# Fitting a minibinder to a leucine-rich repeat domain protein

How does a small helical protein cover a surface where charged and greasy side chains lie side by side? Nonpolar groups gain from being buried, while charges pay for leaving water unless they find a partner. Our site, on a leucine-rich repeat domain protein from Pseudomonas amygdali, has both kinds.

The target, possibly one domain of the full protein: MRGLFRRLGIGAPSHSPELAVKSLYPDFSEEQVTTFLQALRAEHTGSASQLTNFVRQRLQGLAQELSTLQTGLDNWVLQAEPSSLLRPRAIAALRIRNCWRRLSAHCRNYQGEFLGYSLDLEGLRIGNMPQVLADFSHVAVLNARNMRLTHSQADVLLKETLKN

The starting binder, 66 residues long: MEREREERIAFRAFLRNERFLRRKIKKNPTPEAFADLALLYSYWRAFRRGDLSPLRFIKSAVAFVR

The two are predicted to dock like this:
Amino acid sequence: MRGLFRRLGIGAPSHSPELAVKSLYPDFSEEQVTTFLQALRAEHTGSASQLTNFVRQRLQGLAQELSTLQTGLDNWVLQAEPSSLLRPRAIAALRIRNCWRRLSAHCRNYQGEFLGYSLDLEGLRIGNMPQVLADFSHVAVLNARNMRLTHSQADVLLKETLKN
Amino acid sequence: MEREREERIAFRAFLRNERFLRRKIKKNPTPEAFADLALLYSYWRAFRRGDLSPLRFIKSAVAFVR
């Protein structure tokens, strides 16, 4: 029974590695897809006959990371107390997921060099930050201004040292 | 009574609320309407994972139709 409903989501991985990359990062250009796949292939240290399976496994791992992130964010949103946190958390979760998928704004220096992606949570009263198991090393800027944290949450943020 | 019946009712509730919220956003794209749609999808995914019963999902989804 359960298979019918589960079939409707991002289900089976694409046979094409290019389509799998576009599924993860929908705004990548063809050049970005090619560059991304080149970087993955460069991680392979085994025989050339194993390369196709290595790339497939790495892409499946990224799809699993996105699925795990989605689940963690959904749980964090739906555990909101008081219920007034539900909407801000839903927005934050959407922005966090989009940032992981490289759908957020680019950060560039004054010379136009790409530094990474931004995550903008400004003004969202979310109570606490979600605990997520995903790689956000592509994020150059986190905007957490005016999130109106409680005293204990503000104290945690101060102890974690403001990044800006 | 039947688990399949409850799941069909939950799916129909999901479709009704998704259509309502998408129409609401099309007419007036407010942050609140986008948040409600995001919440509906979070509830729907939790239901599909087995983390919410059909009845709990239906109760949560009815709140969006106001």

All structures and outcomes here are a model's predictions, plausible but untested by experiment. Each step changes the template, meaning the best design so far, and is judged against it.

## 1. R49D

Problem: Arg49, on the binder's second helix, rests on target Thr71 and forms a salt bridge with target Asp74. How would binding shift if the binder took on R49D?

Solution: It would likely weaken, so the template stays. The variant has no reliable placement, but an acid here would presumably repel Asp74.

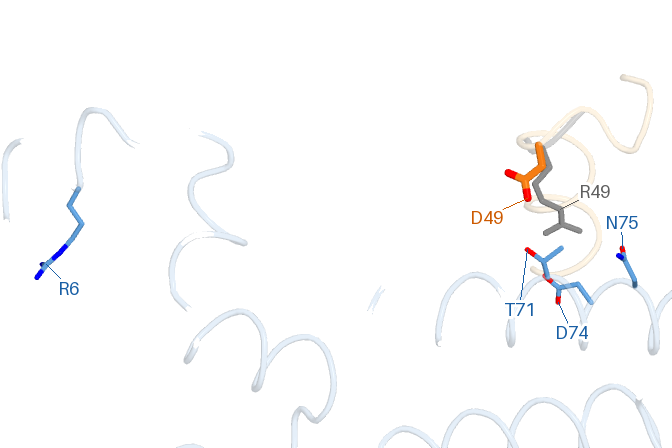
R49D near target Thr71 and Asp74, with the old side chain gray, the new one orange and target residues blue. Only one of the repeated predictions is pictured each time, with dashes for its possible hydrogen bonds; the text goes by what most predictions agree on, which may be fewer bonds.

## 2. A38N, S42V and V65L

Problem: Binder Ala38 lies on target Ala90. Binder Ser42 hydrogen-bonds to target Asp74 and touches Leu78, while the binder's loop residue Val65 has no lasting contact. What consequence do A38N, S42V and V65L have together?

Solution: Predicted binding becomes much stronger, and this variant becomes the template. The binder shifts, Asn38 adds target Leu94, and Val42 sits against target Asp74, Val77 and Leu78. Leu65 stays unengaged. Valine's nonpolar packing may outweigh the lost hydrogen bond, but we cannot credit any single change.

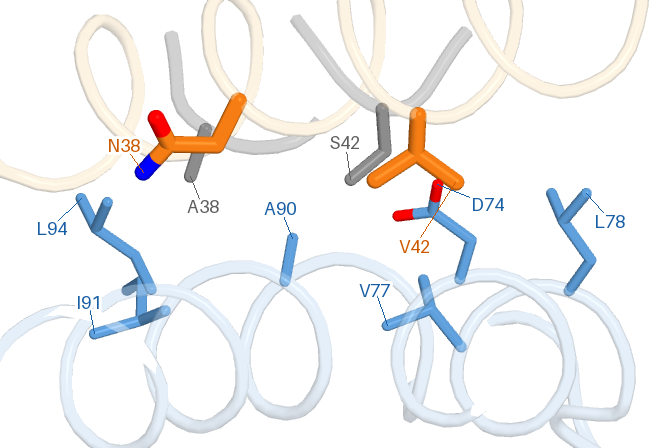
S42V and A38N with target Asp74, Val77, Leu78, Ala90 and Leu94.

## 3. V42F

Problem: Binder Val42 now nestles among target Asp74, Val77 and Leu78. Indicate whether V42F raises, lowers or preserves binding.

Solution: It lowers predicted binding sharply, and we keep valine. No trustworthy pose emerges. An aromatic ring is probably too bulky for the space against this target helix.

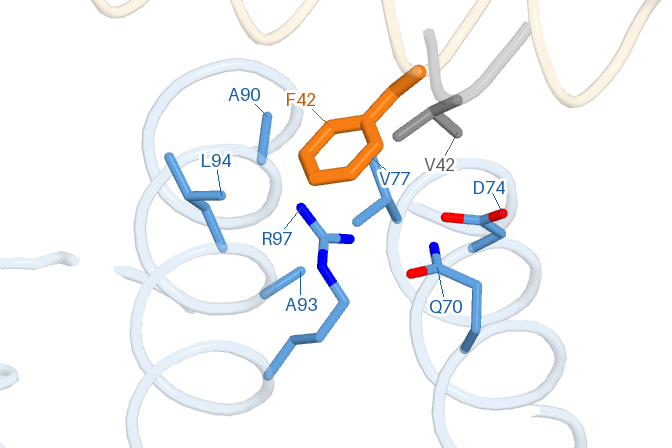
V42F amid target Asp74, Val77, Ala90 and Leu94.

## 4. A35Q

Problem: Ala35, on the binder's second helix, lies against target Arg87 and Ile91. Does A35Q disrupt the association?

Solution: Yes, the modelled association is badly disrupted, so alanine stays. Gln35 meets the same residues, but the binder moves. A methyl group likely allows a close approach that a longer, polar side chain prevents.

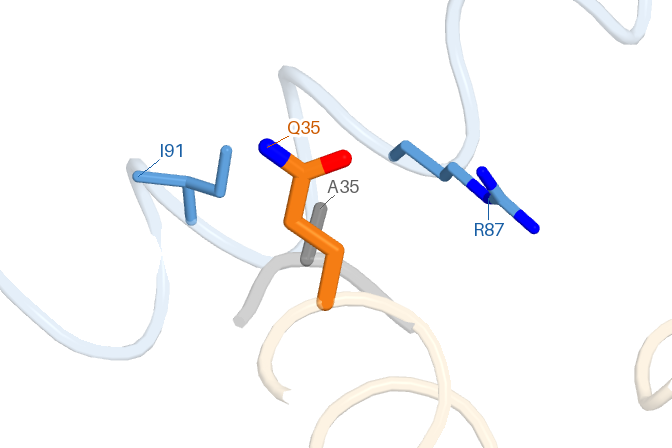
A35Q beside target Arg87 and Ile91.

## 5. L39M

Problem: Binder Leu39 presses on target Leu86 and Ala90. Can the L39M variant out-bind the template?

Solution: No, it is predicted to fall far short and is set aside, with no dependable pose to inspect. Both residues are nonpolar and similar in size, so leucine's branched, less flexible shape may be what matters.

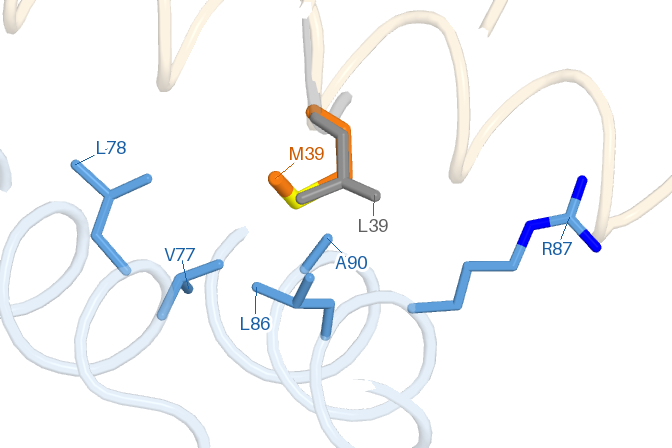
L39M with target Leu86, Arg87 and Ala90.

## 6. F11N, V42L and R66E

Problem: Binder Val42 contacts target Asp74, Val77 and Leu78, whereas the binder's first-helix Phe11 and terminal Arg66 have no steady partners. How would binding shift with F11N, V42L and R66E?

Solution: It would likely weaken greatly, and the template stands. The binder's position becomes uncertain. Leucine may be too long for valine's niche, though either accompanying change could contribute.

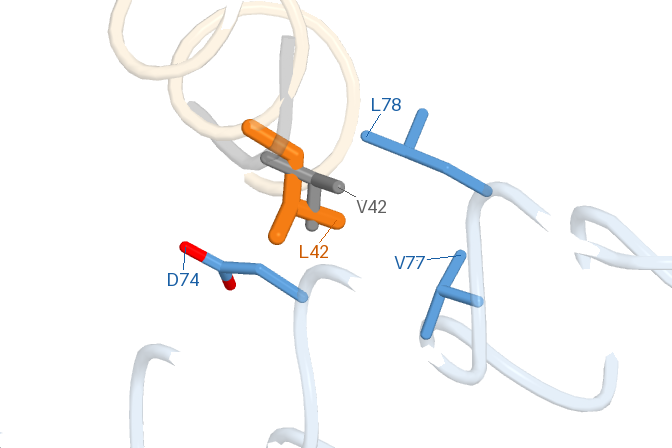
V42L against target Asp74, Val77 and Leu78.

## 7. V42K

Problem: The target residues around binder Val42 are the acidic Asp74 and the nonpolar Val77 and Leu78. What consequence does V42K have for binding?

Solution: Computed binding becomes much weaker, so valine remains. The model finds no convincing arrangement. Lysine could in principle pair with Asp74, but fitting a long, charged chain beside Val77 and Leu78 probably costs more than it earns.

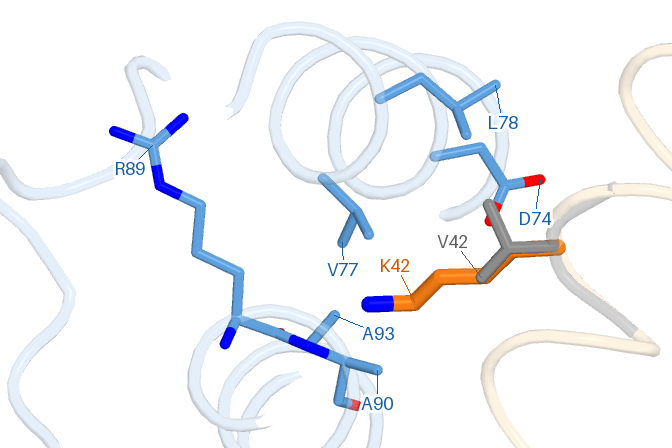
V42K, laid onto the earlier design's pose, near target Asp74, Val77 and Leu78.

## 8. N38A

Problem: Binder Asn38 touches target Ala90 and Leu94. Indicate whether N38A, a return to the starting residue, raises, lowers or preserves binding.

Solution: It raises predicted binding and enters the template. Ala38 keeps Ala90 and gives up Leu94, so touching more residues need not help. A methyl group probably suits this nonpolar patch better than an amide does. The gain in step 2 therefore appears to come from S42V, V65L or both.

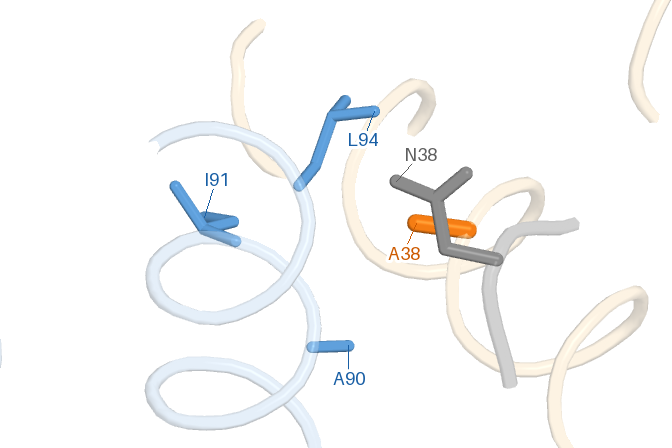
N38A facing target Ala90, Ile91 and Leu94.

## 9. D36W

Problem: Binder Asp36 forms a salt bridge with target Arg87. Does D36W disrupt the association?

Solution: Yes, in the model it does, and we keep aspartate. Trp36 leans on Arg87, and binder Glu32 takes over the salt bridge. That arrangement apparently fails to repay the loss of the original charge pair.

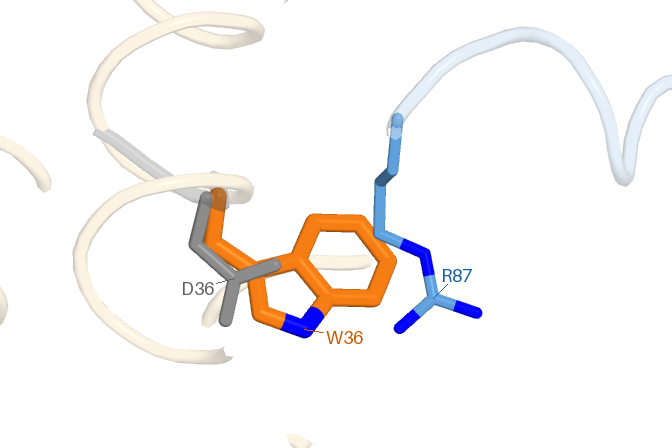
D36W beside target Arg87, with the old binder laid onto the new pose.

## 10. Y43F, R45K and F64E

Problem: Binder Tyr43 rests on target Leu78. Binder Arg45 lies along target Gln70 and pairs with Asp74, and Phe64, on the binder's third helix, grazes target Arg87. Can a variant with Y43F, R45K and F64E out-bind the template?

Solution: No, it is expected to fall well short, and none of the changes is kept. Without a credible pose, we cannot tell whether the missing hydroxyl, the loss of arginine's broad guanidinium group or the new acid is responsible.

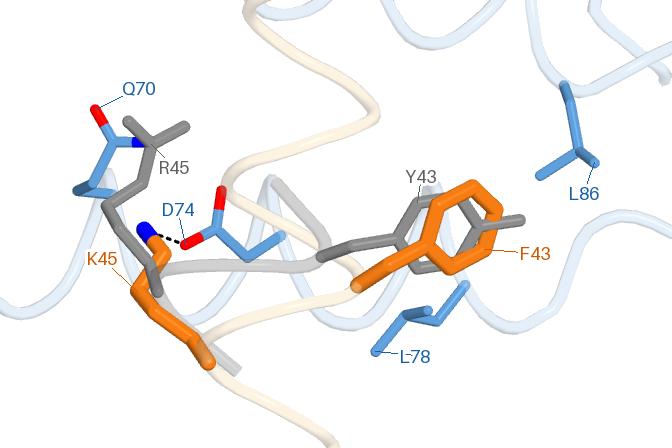
R45K and Y43F with target Gln70, Asp74, Leu78 and Leu86.

## 11. F34I

Problem: Phe34 sits on the binder's second helix without any persistent target contact. How would binding shift if the binder took on F34I?

Solution: It would probably strengthen, and the template adopts the change. Ile34 meets target Met1, Phe5 and Ile91, while binder Leu37, Ala38 and Tyr41 also close around Phe5. The smaller side chain may make room for the target's N-terminal loop to settle onto a nonpolar patch.

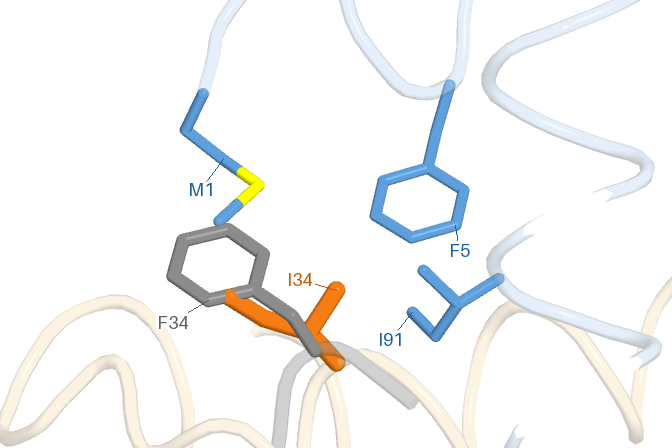
F34I with target Met1, Phe5 and Ile91.

## 12. R66Q

Problem: The binder's terminal Arg66 lies near target Arg87, another positive charge. What consequence does R66Q have for binding?

Solution: Essentially none is predicted, and the template keeps arginine. Gln66 has no stable contact, and binder Ile34 loses touch with target Met1. The repulsion is probably minor at a chain end that can move and stay hydrated.

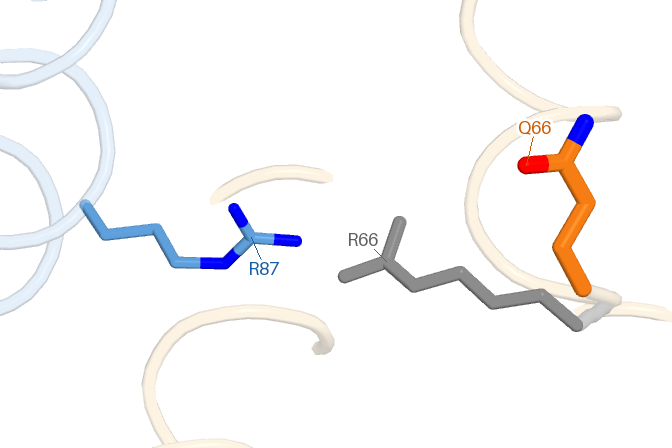
R66Q and target Arg87.

## 13. L37I, R45D and R66I

Problem: Binder Leu37 touches target Phe5. Binder Arg45 contacts target Gln70 and bridges to Asp74 near Arg97, while binder Arg66 is close to target Arg87. Indicate whether L37I, R45D and R66I together raise, lower or preserve binding.

Solution: They lower computed binding greatly and are dropped. Asp45 pairs with target Arg7 and hydrogen-bonds to Gln70, but sits near the like-charged Asp74. Ile37 and Ile66 have no steady partners, and binder Ile34 and Ala38 lose Phe5. Both repulsion and the loosened loop could contribute.

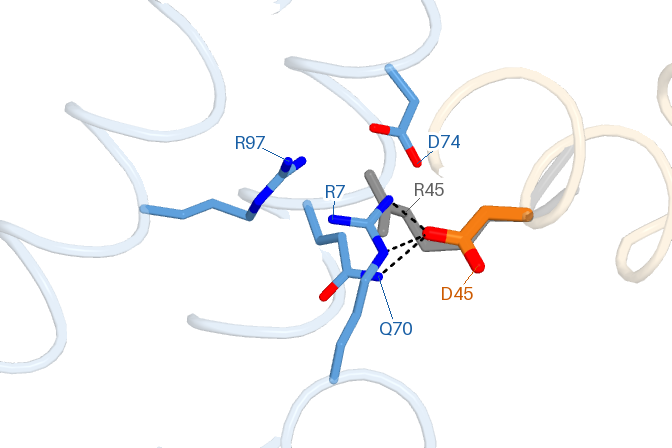
R45D among target Arg7, Gln70, Asp74 and Arg97.

## 14. R45N

Problem: Binder Arg45, lying along target Gln70, is attracted by the target's Asp74 and repelled by its Arg97. Does the neutral replacement R45N disrupt the association?

Solution: Yes, the predicted disruption is severe, so arginine stays. Asn45 only brushes Gln70 and Asp74, and binder Ile34 parts from target Met1. Arginine's reach and salt bridge seem worth far more than relief from Arg97.

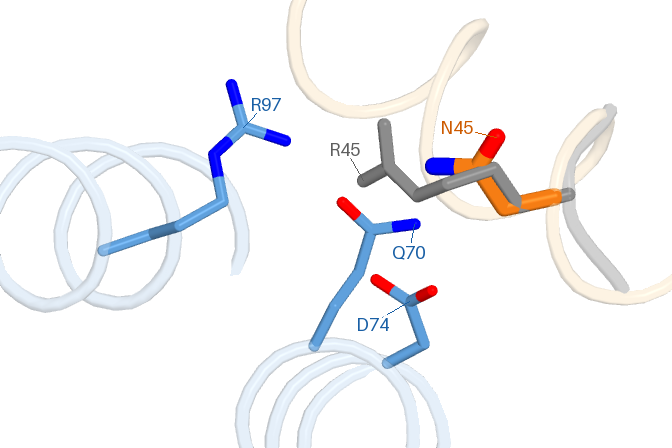
R45N with target Gln70, Asp74 and Arg97.

## 15. D51Y

Problem: Asp51, in a binder loop, just skims target Asn75. Can the D51Y variant out-bind the template?

Solution: No, it falls short in the prediction and is not kept. Tyr51 also skims Asn75, binder Arg49 gains a hydrogen bond to target Thr71, and binder Ile34 loses target Met1. These contacts do not explain the decline.

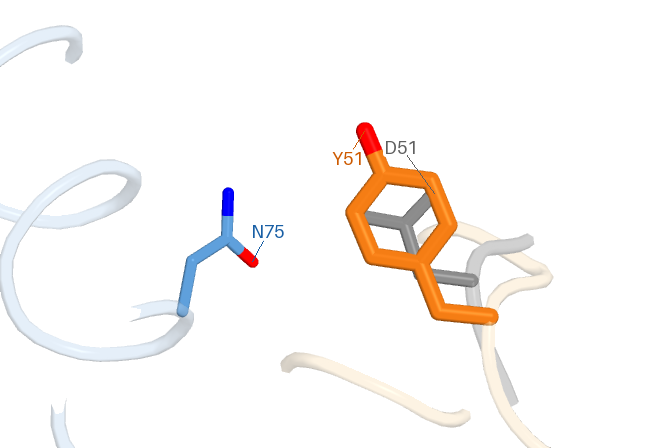
D51Y near target Asn75.

## 16. R22A

Problem: Arg22, on the binder's first helix, hydrogen-bonds to the backbone of target Phe5. How would binding shift with R22A?

Solution: It would probably stay about the same, and the template is unchanged. Ala22 makes glancing contact with target Met1, which binder Ile34 no longer touches. The hydrogen bond may be worth little because water can replace it.

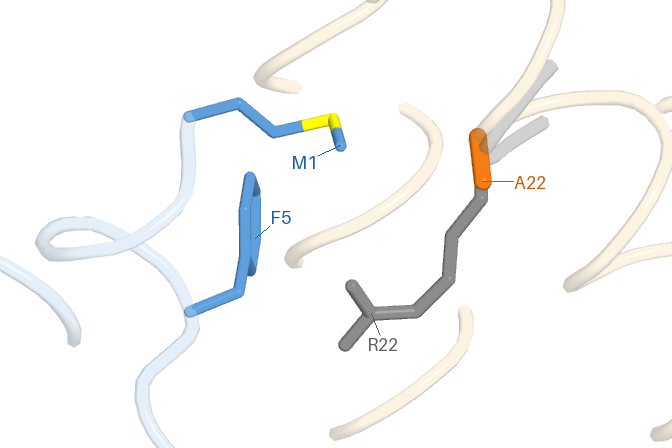
R22A with target Met1 and Phe5.

## 17. E18P, A35P and A38E

Problem: Binder Glu18 pairs with target Arg7. Binder Ala35 fits against target Arg87 and Ile91, and binder Ala38 against target Phe5 and Ala90. What consequence do E18P, A35P and A38E have?

Solution: Modelled binding becomes far weaker, with no reliable pose, and the template stands. Prolines can break helices, and glutamate would bring charge into a nonpolar patch, but we cannot separate these effects.

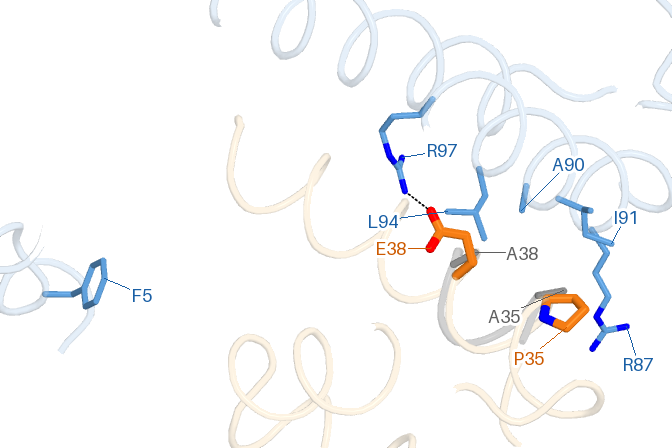
A38E and A35P with target Phe5, Arg87, Ala90 and Ile91.

## 18. F14E, L37G and R49H

Problem: Binder Phe14 has no regular target partner, binder Leu37 lies on target Phe5, and binder Arg49 touches target Thr71 and bridges to Asp74. Indicate whether F14E, L37G and R49H raise, lower or preserve binding.

Solution: They lower expected binding steeply and are discarded. The complex is too uncertain to read. Glycine removes a packing side chain, histidine is short and mostly neutral, and glutamate might unsettle the fold; any of these could matter.

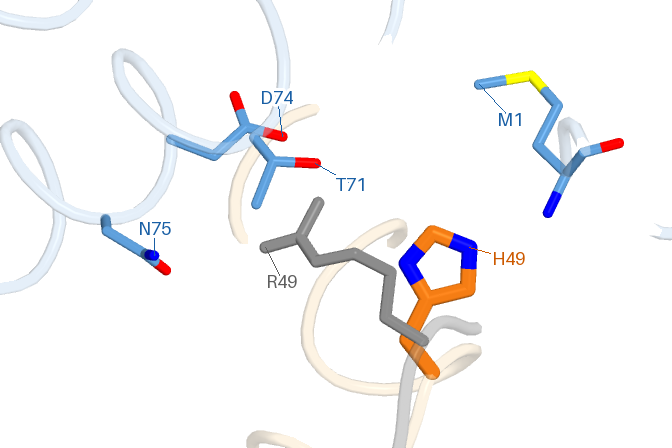
R49H near target Thr71, Asp74 and Asn75.

## 19. V42N

Problem: Binder Val42 sits against target Asp74, Val77 and Leu78. Does V42N disrupt the association?

Solution: Yes, the computed association suffers greatly, and valine stays. Asn42 retains only Val77, while binder Glu32 and Leu39 gain packing against target Arg87. Asparagine is close to valine in size, so this position seems to need nonpolar character as well as compactness.

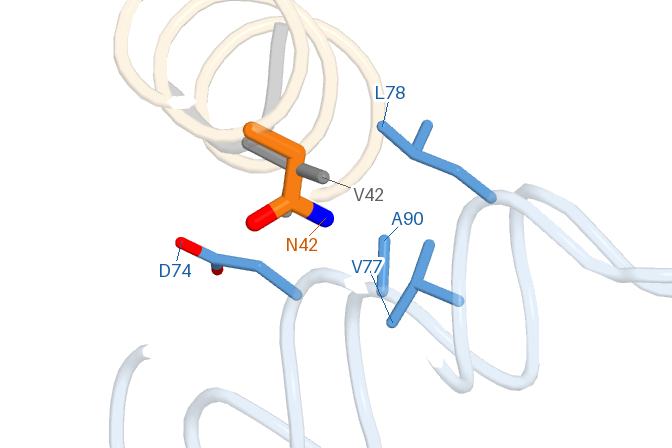
V42N with target Asp74, Val77, Leu78 and Ala90.

## What this target asks of a binder

The best design is the template from step 11: MEREREERIAFRAFLRNERFLRRKIKKNPTPEAIADLALLYVYWRAFRRGDLSPLRFIKSAVAFLR

It carries F34I, S42V and V65L, and is predicted to bind far better than the start, with a confidently modelled interface.

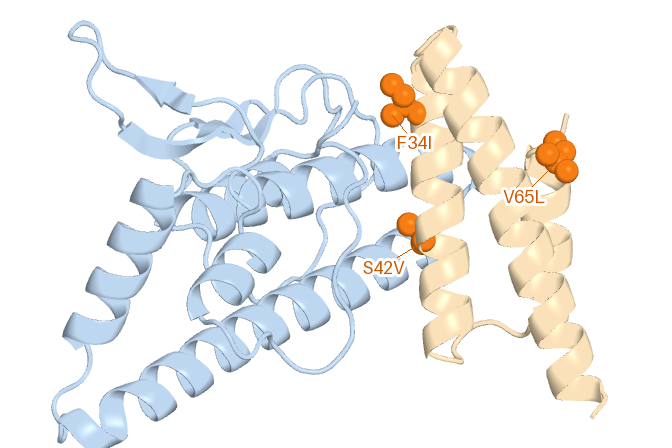
The final complex, with the target pale blue, the binder pale orange and side chains that differ from the start as orange spheres.

The predictions favor an interface carried by the binder's second helix, with closely fitted nonpolar residues at its center. Valine suits position 42, against target Val77 and Leu78, where bulky, charged and polar replacements all fare badly. Alanine is preferred at 35 and 38, and leucine over methionine at 39. Isoleucine at 34 appears to let binder Leu37, Ala38 and Tyr41 gather around target Phe5.

Around that center, the predictions favor complementary charges: binder Arg45 and Arg49 for target Asp74, and binder Asp36 for target Arg87. The binder's Arg22 and Arg66 each tolerate the single replacement tried. The model argues against acids facing Asp74, a short side chain at 45, and extra bulk or polarity where the two proteins' helices come close.